# Mutating a nanobody against a DUF2141 protein

A single glutamate sits amid mostly hydrophobic side chains at the site this nanobody faced on a DUF2141 domain-containing protein from Sphingomonadales. Structures and binding effects alike were computed, with nothing measured.

Target: MALPLLGATPPTGADVTVSVTHLRSTDGKVRACMAPQKSAFPDCRGGVGMELSVAADKAGAFTFRNVAPGTYAIALIHDENDNGKIDKALMIPKEGFGFSRDAPVRMGPPPFSAAAFDVGKENVRQPIKMRYLL

Starting nanobody: QVQLQESGGGSVQAGGSLTLSCAASGYTFGILIMGWFRQAPGKENEGVAAINTWFGTTTYADSVKGRFTISRDNAKDTVYLRMNSLKPEDTAIYYCASLDLGRYRGGTYNYWGQGTQVTVSS

Folding the sequences together gives this model.
Amino acid sequence: MALPLLGATPPTGADVTVSVTHLRSTDGKVRACMAPQKSAFPDCRGGVGMELSVAADKAGAFTFRNVAPGTYAIALIHDENDNGKIDKALMIPKEGFGFSRDAPVRMGPPPFSAAAFDVGKENVRQPIKMRYLL
Amino acid sequence: QVQLQESGGGSVQAGGSLTLSCAASGYTFGILIMGWFRQAPGKENEGVAAINTWFGTTTYADSVKGRFTISRDNAKDTVYLRMNSLKPEDTAIYYCASLDLGRYRGGTYNYWGQGTQVTVSS
């Protein structure tokens, strides 16, 4: 009895699913950066990292697929007023923030290490609570 | 505390360009937003442009959209205002300001520079 040859090399990565809670509104967009290193956190600067942008009314959960093994940190920004209406005269945008591992925000953005989590062979879930400081 | 130092002001003819710089010093880790405001003679202070220093998102006054660009260099704790296609109505004292997350309690920005004069002649 010959076993059938399973023809595909399995994907080398896992899926990372973000569950977003405490969105203050469904206005605007949620933008996500999944940074593979400190220098790309929190904004995926230089085109490094994986980015997603989702309308806020559909942003309750989303998935980064086939993520290579490594250590990552996720930052979310909810640009609630995509047009800046309410505080435009004061130049203060309405924005919310969230970070993987619910890393605390005290005096500035959390360091990469506070938000860092590992991706291996198994799928990962990251519940992220949005916070609105302005 | 945060200290802000503007530079790059001066005189230019209409249609010209200037770039303003604002260097932040002191405890800058908590700065969330940096922005530019201007005050022309006899007018109220008005917002020009702002940038979120964590995520790089920008906001502009309608009167300057397409002509002015705010940008940041976080390694130098510096923001820039590149002003193109300048008009005489852009003549004002330009102020850099910052909003520190840990000190914000509502109202306006926490820290202000001393201002730099921009004069646009016809």

Numbering is sequential along each chain, with no antibody scheme. All mutations were in the nanobody, and each mutant was built from and compared with the working design, the best so far.

## Asparagine 52 to tyrosine, glycine 107 to glutamate

Asn52 in CDR2 hydrogen-bonded to target Glu95, while Gly107 in CDR3 grazed target Leu90 and Ile92. Predicted affinity fell sharply, and the mutant could not be placed reliably. Tyrosine may have been too large for asparagine's role, or the new charge unwelcome beside hydrophobic residues.

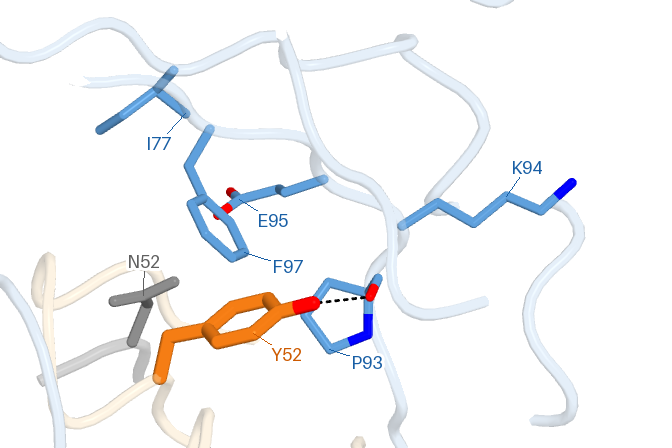
Asparagine 52 to tyrosine near target Pro93 and Glu95, with the old side chain gray, the new orange and the target blue. Each close-up shows one of several predicted models, with close polar atoms joined by dashes; only those that persist from model to model count as bonds in the text.

## Phenylalanine 29 to valine, asparagine 52 to isoleucine, phenylalanine 55 to methionine

Phe29 in CDR1 lay against target Met107 and Gly108, Asn52 bonded to target Glu95, and Phe55 in CDR2 covered a target patch including Ile77, Phe97 and Phe99. The predicted effect was strongly negative, with no dependable binding mode. Losing two rings and a hydrogen-bonding amide together was probably too much.

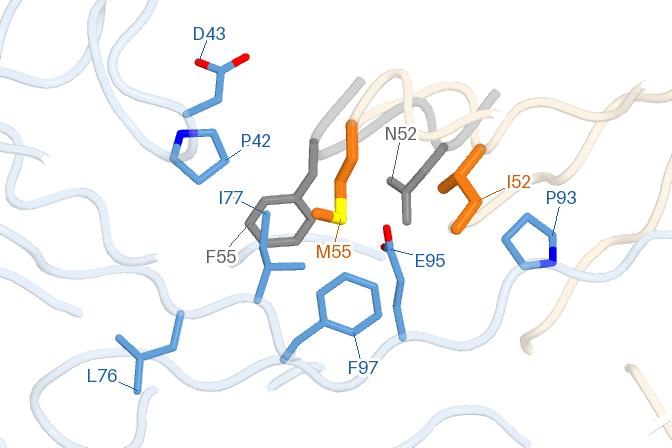
Phenylalanine 55 to methionine and asparagine 52 to isoleucine, near target Ile77, Glu95 and Phe97.

## Isoleucine 33 to alanine, tryptophan 54 to leucine, tyrosine 104 to glutamine

Ile33 touched target Pro93, Trp54 spanned the target from Phe97 to Pro109, and Tyr104 met target Ile92 and Leu134. Predicted affinity rose, making this the working design.

The nanobody shifted. Ala33 met target Ile92, Leu54 retained target Phe97, Val105 and Gly108, and Gln104 found no steady partner. CDR1 traded a backbone hydrogen bond between Gly30 and target Met107 for one between Ile31 and target Arg106. Smaller side chains perhaps allowed this reseating.

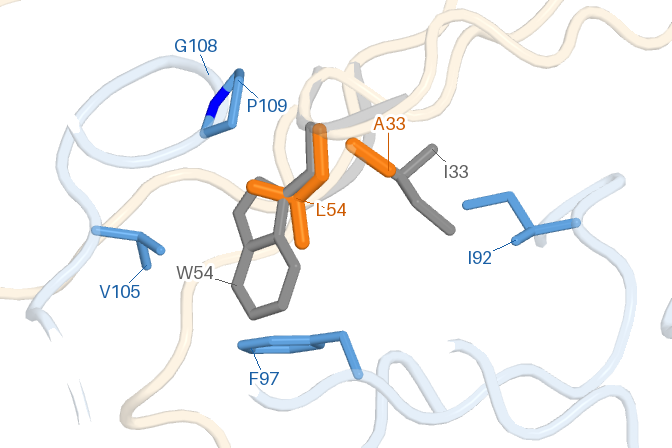
Tryptophan 54 to leucine and isoleucine 33 to alanine near target Ile92 and Phe97, with the old binder overlaid on the new pose.

## Tyrosine 27 to isoleucine, leucine 54 to isoleucine, tyrosine 109 to tryptophan

Tyr27 rested on target Arg106, and Leu54 on target Phe97, Val105 and Gly108. Tyr109 touched target Leu90 and Ile92, bonding to the former's backbone. The combination was computed to be favorable and was carried forward.

Ile27 still met target Arg106, and Trp109 preserved the backbone bond. Ile54 contacted target Phe97, Phe99 and Pro109, while framework Asp77 gained a salt bridge to target Arg106. Either the altered packing or that bridge could have helped.

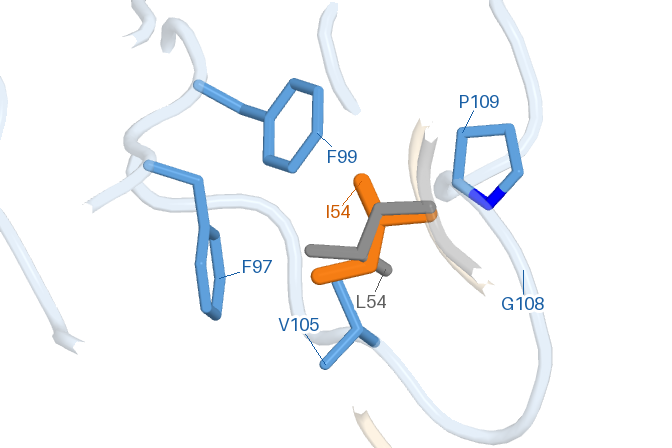
Leucine 54 to isoleucine among target Phe97, Phe99 and Pro109.

## Glycine 30 to histidine, isoleucine 31 to aspartate, alanine 50 to leucine

Gly30 skimmed target Val105 and Arg106, Ile31 held its backbone bond and touched target Met107, and Ala50 abutted target Met91. Predicted affinity dropped steeply, leaving the placement uncertain. Enlarging two small residues may have caused crowding, and aspartate is a poor partner for methionine.

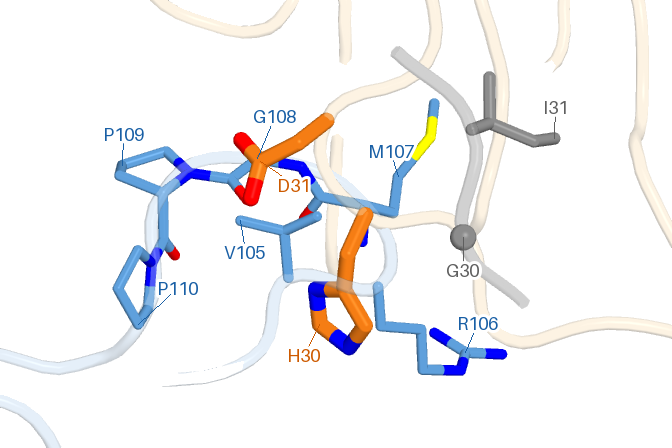
Isoleucine 31 to aspartate and glycine 30 to histidine, overlaid on the earlier pose near target Arg106 and Met107.

## Isoleucine 31 to alanine, asparagine 52 to tryptophan

Ile31 engaged target Arg106 and Met107, while Asn52 bonded to target Glu95 and now also touched target Leu133. This pair was computed to be very unfavorable, and no trustworthy complex emerged. Alanine offers methionine little surface, and tryptophan probably could not mimic the compact amide.

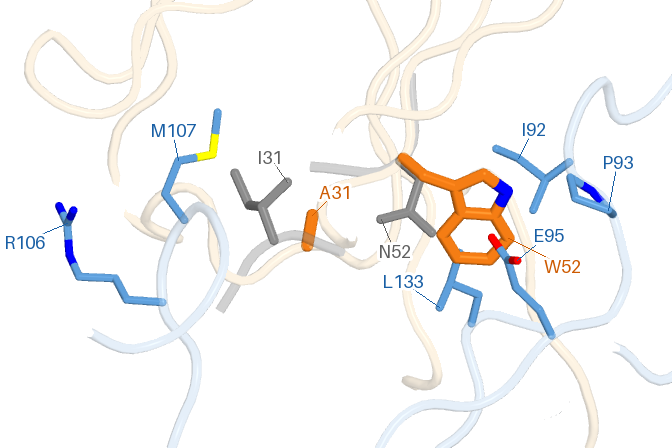
Asparagine 52 to tryptophan and isoleucine 31 to alanine, overlaid on the earlier pose near target Glu95 and Met107.

## Leucine 32 to valine, glutamine 104 to tyrosine

Leu32 lay against target Phe97 and Leu133, and Gln104 by now bonded to the backbone of target Tyr132. The predicted effect was positive, and both mutations entered the working design.

Val32 kept both partners, and the restored Tyr104 contacted target Leu90 and Leu134. Nanobody Leu101 also reached target Phe97. The ring may have suited the two leucines, and the shorter valine may have let its neighbors settle.

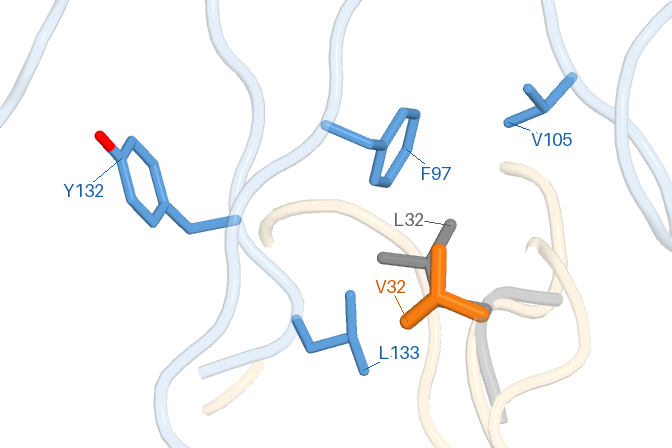
Leucine 32 to valine beside target Phe97 and Leu133.

## Phenylalanine 29 to leucine, leucine 99 to serine, glycine 107 to alanine

These residues made only glancing contacts with the target: Phe29 with Val105, Leu99 with Leu133 and Leu134, and Gly107 with Leu90. Predicted affinity fell a long way.

Ala107 reached target Leu134, but Ala33 lost target Ile92, Tyr104 lost target Leu90, and Thr59 lost its bond to the target Met91 backbone. The original residues may have helped shape the nanobody's loops.

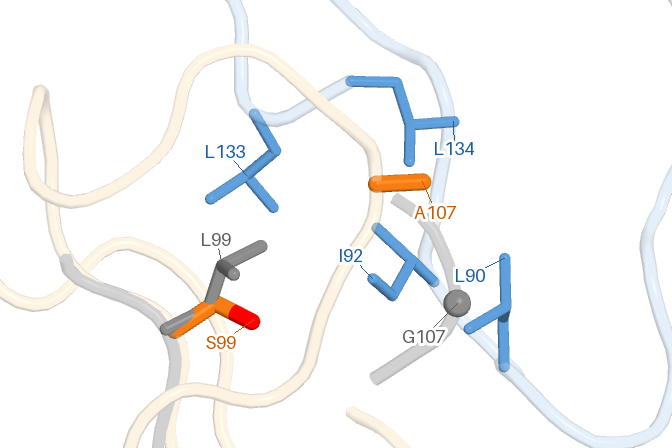
Leucine 99 to serine and glycine 107 to alanine, near target Ile92, Leu133 and Leu134.

## Isoleucine 31 to phenylalanine, asparagine 52 to threonine, threonine 53 to isoleucine

Ile31 and Thr53 both touched target Met107, and Asn52 bonded to target Glu95. The computed result was a large loss of affinity.

The pose moved. Phe31 kept its backbone bond but left target Met107, which Ile53 still touched. Thr52 met target Ile92 without bonding to the glutamate, perhaps being too short, and Phe37 and Ala50 lost target Met91.

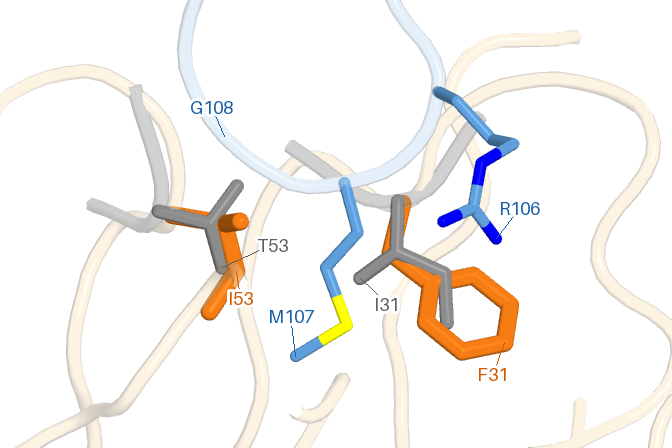
Threonine 53 to isoleucine and isoleucine 31 to phenylalanine, beside target Arg106 and Met107.

## Valine 32 to leucine, isoleucine 54 to tryptophan, tryptophan 109 to tyrosine

Val32 and Ile54 shared target Phe97, while Trp109 touched target Ile92 and bonded to the target Leu90 backbone. The predicted effect was severely negative, with no reliable docking. All three replacements had been accommodated in the starting nanobody, so their fit probably depended on context, since positions 27 and 33 had changed.

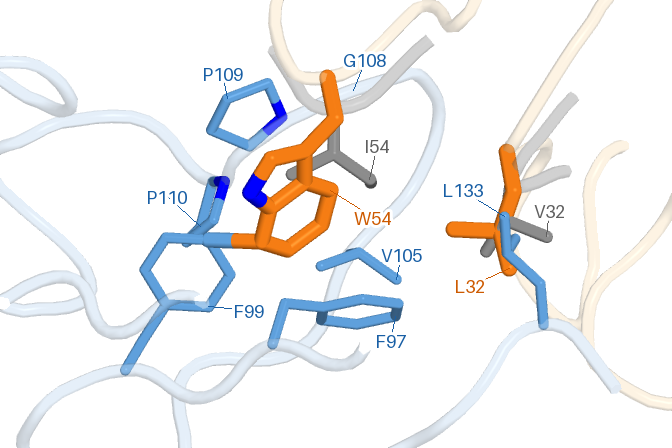
Isoleucine 54 to tryptophan and valine 32 to leucine, around target Phe97, Phe99 and Leu133.

## Threonine 59 to leucine, leucine 101 to tryptophan, tyrosine 104 to isoleucine

Thr59 bonded to the target Met91 backbone, Leu101 touched target Phe97 and Arg131, and Tyr104 met target Leu90 and Leu134. Predicted affinity fell.

Leu59 spread over target Ile86 and Met91 through Pro93, and Trp101 added target Val105. That extra packing apparently could not offset the missing hydrogen bond and Ile104's lack of steady contact.

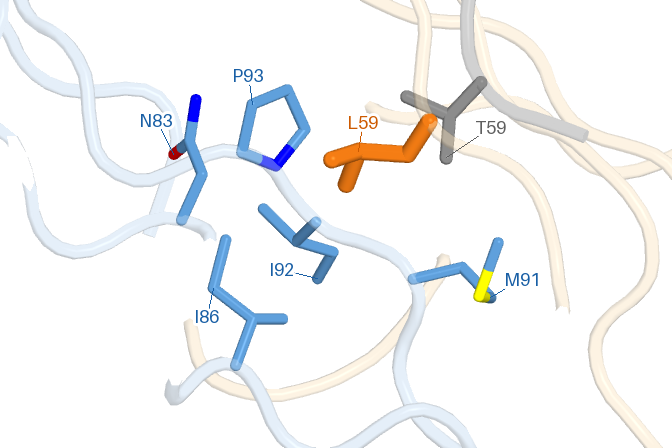
Threonine 59 to leucine near target Ile86, Met91 and Pro93.

## Phenylalanine 55 to leucine, leucine 101 to isoleucine, glycine 107 to leucine

Phe55 sat against target Pro42, Ile77 and Phe97, Leu101 against target Phe97 and Arg131, and Gly107 brushed target Leu90. These mutations were computed to be unfavorable.

Only position 55 changed partners, trading target Pro42 for Glu95. Leucine may have filled that patch less well than a flat ring.

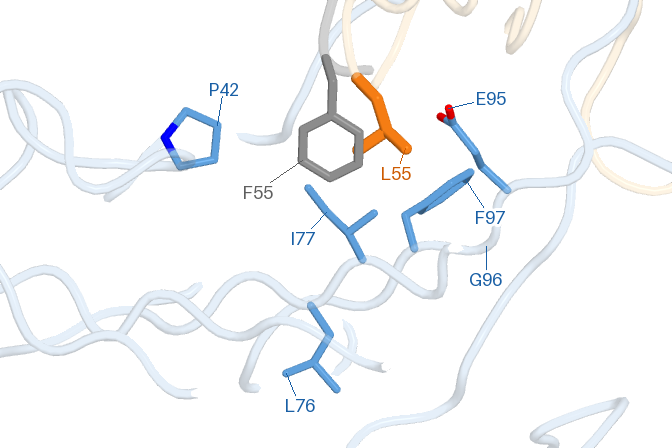
Phenylalanine 55 to leucine among target Pro42, Ile77, Glu95 and Phe97.

## Valine 32 to leucine, tyrosine 104 to glycine

Val32 contacted target Phe97 and Leu133, and Tyr104 target Leu90 and Leu134. Predicted affinity declined.

Leu32 kept the same partners, but Leu101 lost target Phe97 and Gly104 had no lasting contact. This roughly mirrored the earlier gain from valine and tyrosine, again without separating their contributions.

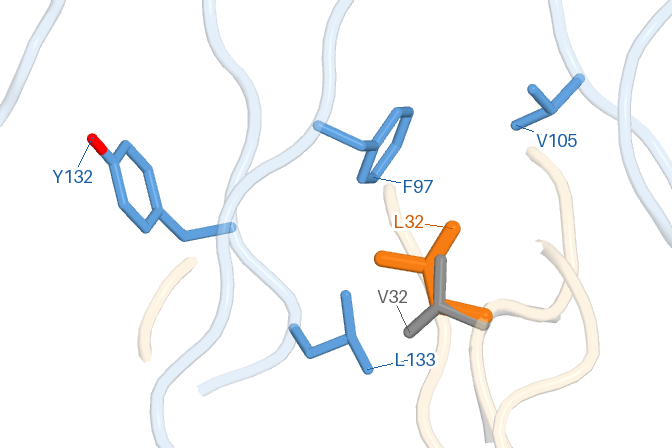
Valine 32 to leucine beside target Phe97 and Leu133.

## Valine 32 to aspartate, alanine 33 to serine, phenylalanine 55 to tyrosine

Val32 and Phe55 flanked target Phe97, and Ala33 touched target Ile92. Predicted affinity plunged, and the complex could not be modelled with confidence. Each mutation brought polarity to a hydrophobic contact, where shedding water would likely be costly, especially for aspartate.

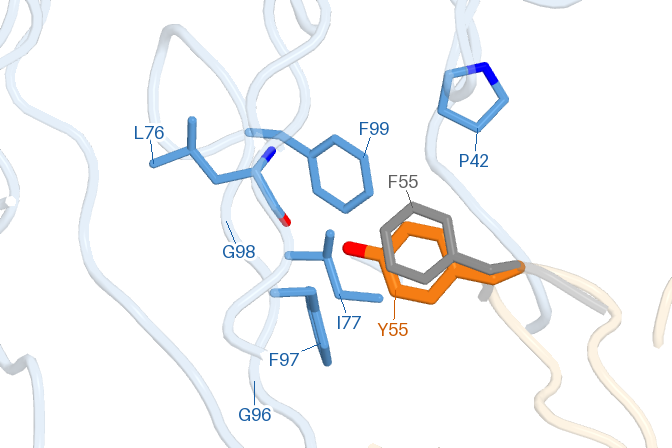
Phenylalanine 55 to tyrosine, overlaid on the earlier pose near target Pro42, Ile77 and Phe97.

## Isoleucine 27 to arginine, asparagine 52 to histidine, leucine 101 to valine

Ile27 leaned on target Arg106, Asn52 bonded to target Glu95, and Leu101 touched target Phe97 and Arg131. The set was computed to be highly unfavorable, with no convincing pose. The two arginines may have repelled each other, and histidine may have lacked asparagine's bonding geometry.

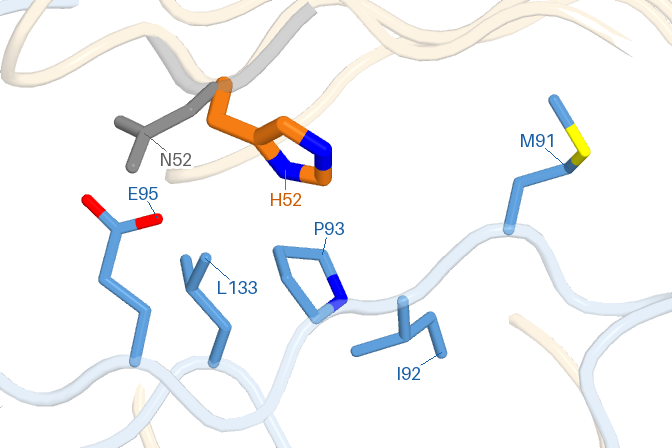
Asparagine 52 to histidine near target Pro93, Glu95 and Leu133.

## Glycine 30 to aspartate, asparagine 52 to valine, threonine 59 to methionine

Gly30 lightly touched target Val105 and Arg106, while Asn52 and Thr59 bonded to target Glu95 and the target Met91 backbone, respectively. The predicted effect was heavily negative.

Asp30 formed a salt bridge with target Arg131, but Val52 and Met59 offered only nonpolar contacts, and Phe37 and Ala50 lost target Met91. The bridge apparently could not make up for those losses.

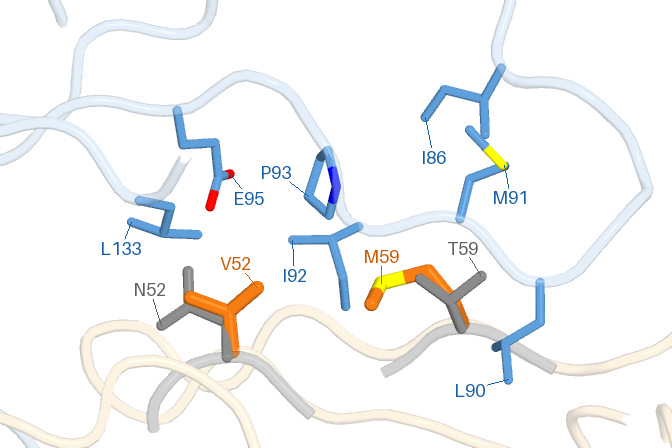
Threonine 59 to methionine and asparagine 52 to valine, near target Met91, Pro93 and Glu95.

## What this target wants

The best design came from the mutant pairing leucine 32 to valine with glutamine 104 to tyrosine. Its modelled interface was confident, and its predicted affinity far above the start's. It carried Ile27, Val32, Ala33, Ile54 and Trp109, with Tyr104 restored.

Final nanobody: QVQLQESGGGSVQAGGSLTLSCAASGITFGIVAMGWFRQAPGKENEGVAAINTIFGTTTYADSVKGRFTISRDNAKDTVYLRMNSLKPEDTAIYYCASLDLGRYRGGTWNYWGQGTQVTVSS

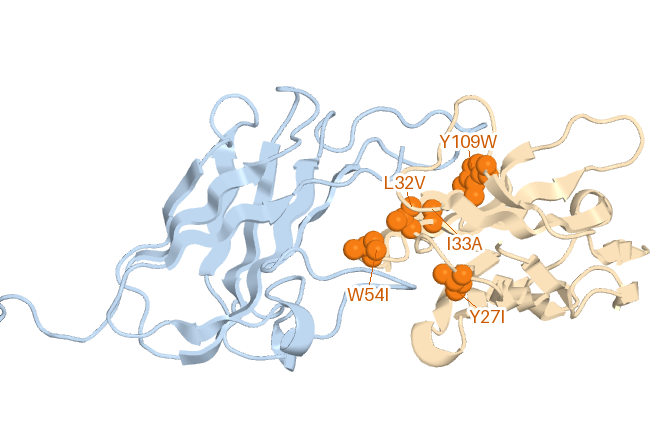
The final complex, with the target pale blue, the nanobody pale orange and side chains differing from the start as orange spheres.

Because mutations always came in groups, individual preferences remain inferences. Around target Phe97, the predictions favored nonpolar side chains of moderate size at nanobody positions 32, 54 and 101, with phenylalanine at 55. Along target Leu90 to Ile92, they favored alanine at 33 and 50 and aromatics at 104 and 109. Ile27 and Ile31 suited the target's Arg106 and Met107 loop.

The favored polar links were Asn52 to target Glu95, Asp77 to target Arg106, and bonds from Ile31, Thr59 and Trp109 to the target backbone. Every mutant replacing Asn52 showed a large predicted loss. The predictions argued against trading those bonds for hydrophobic bulk, enlarging the glycines at nanobody positions 30 and 107, or putting charge into the hydrophobic contacts.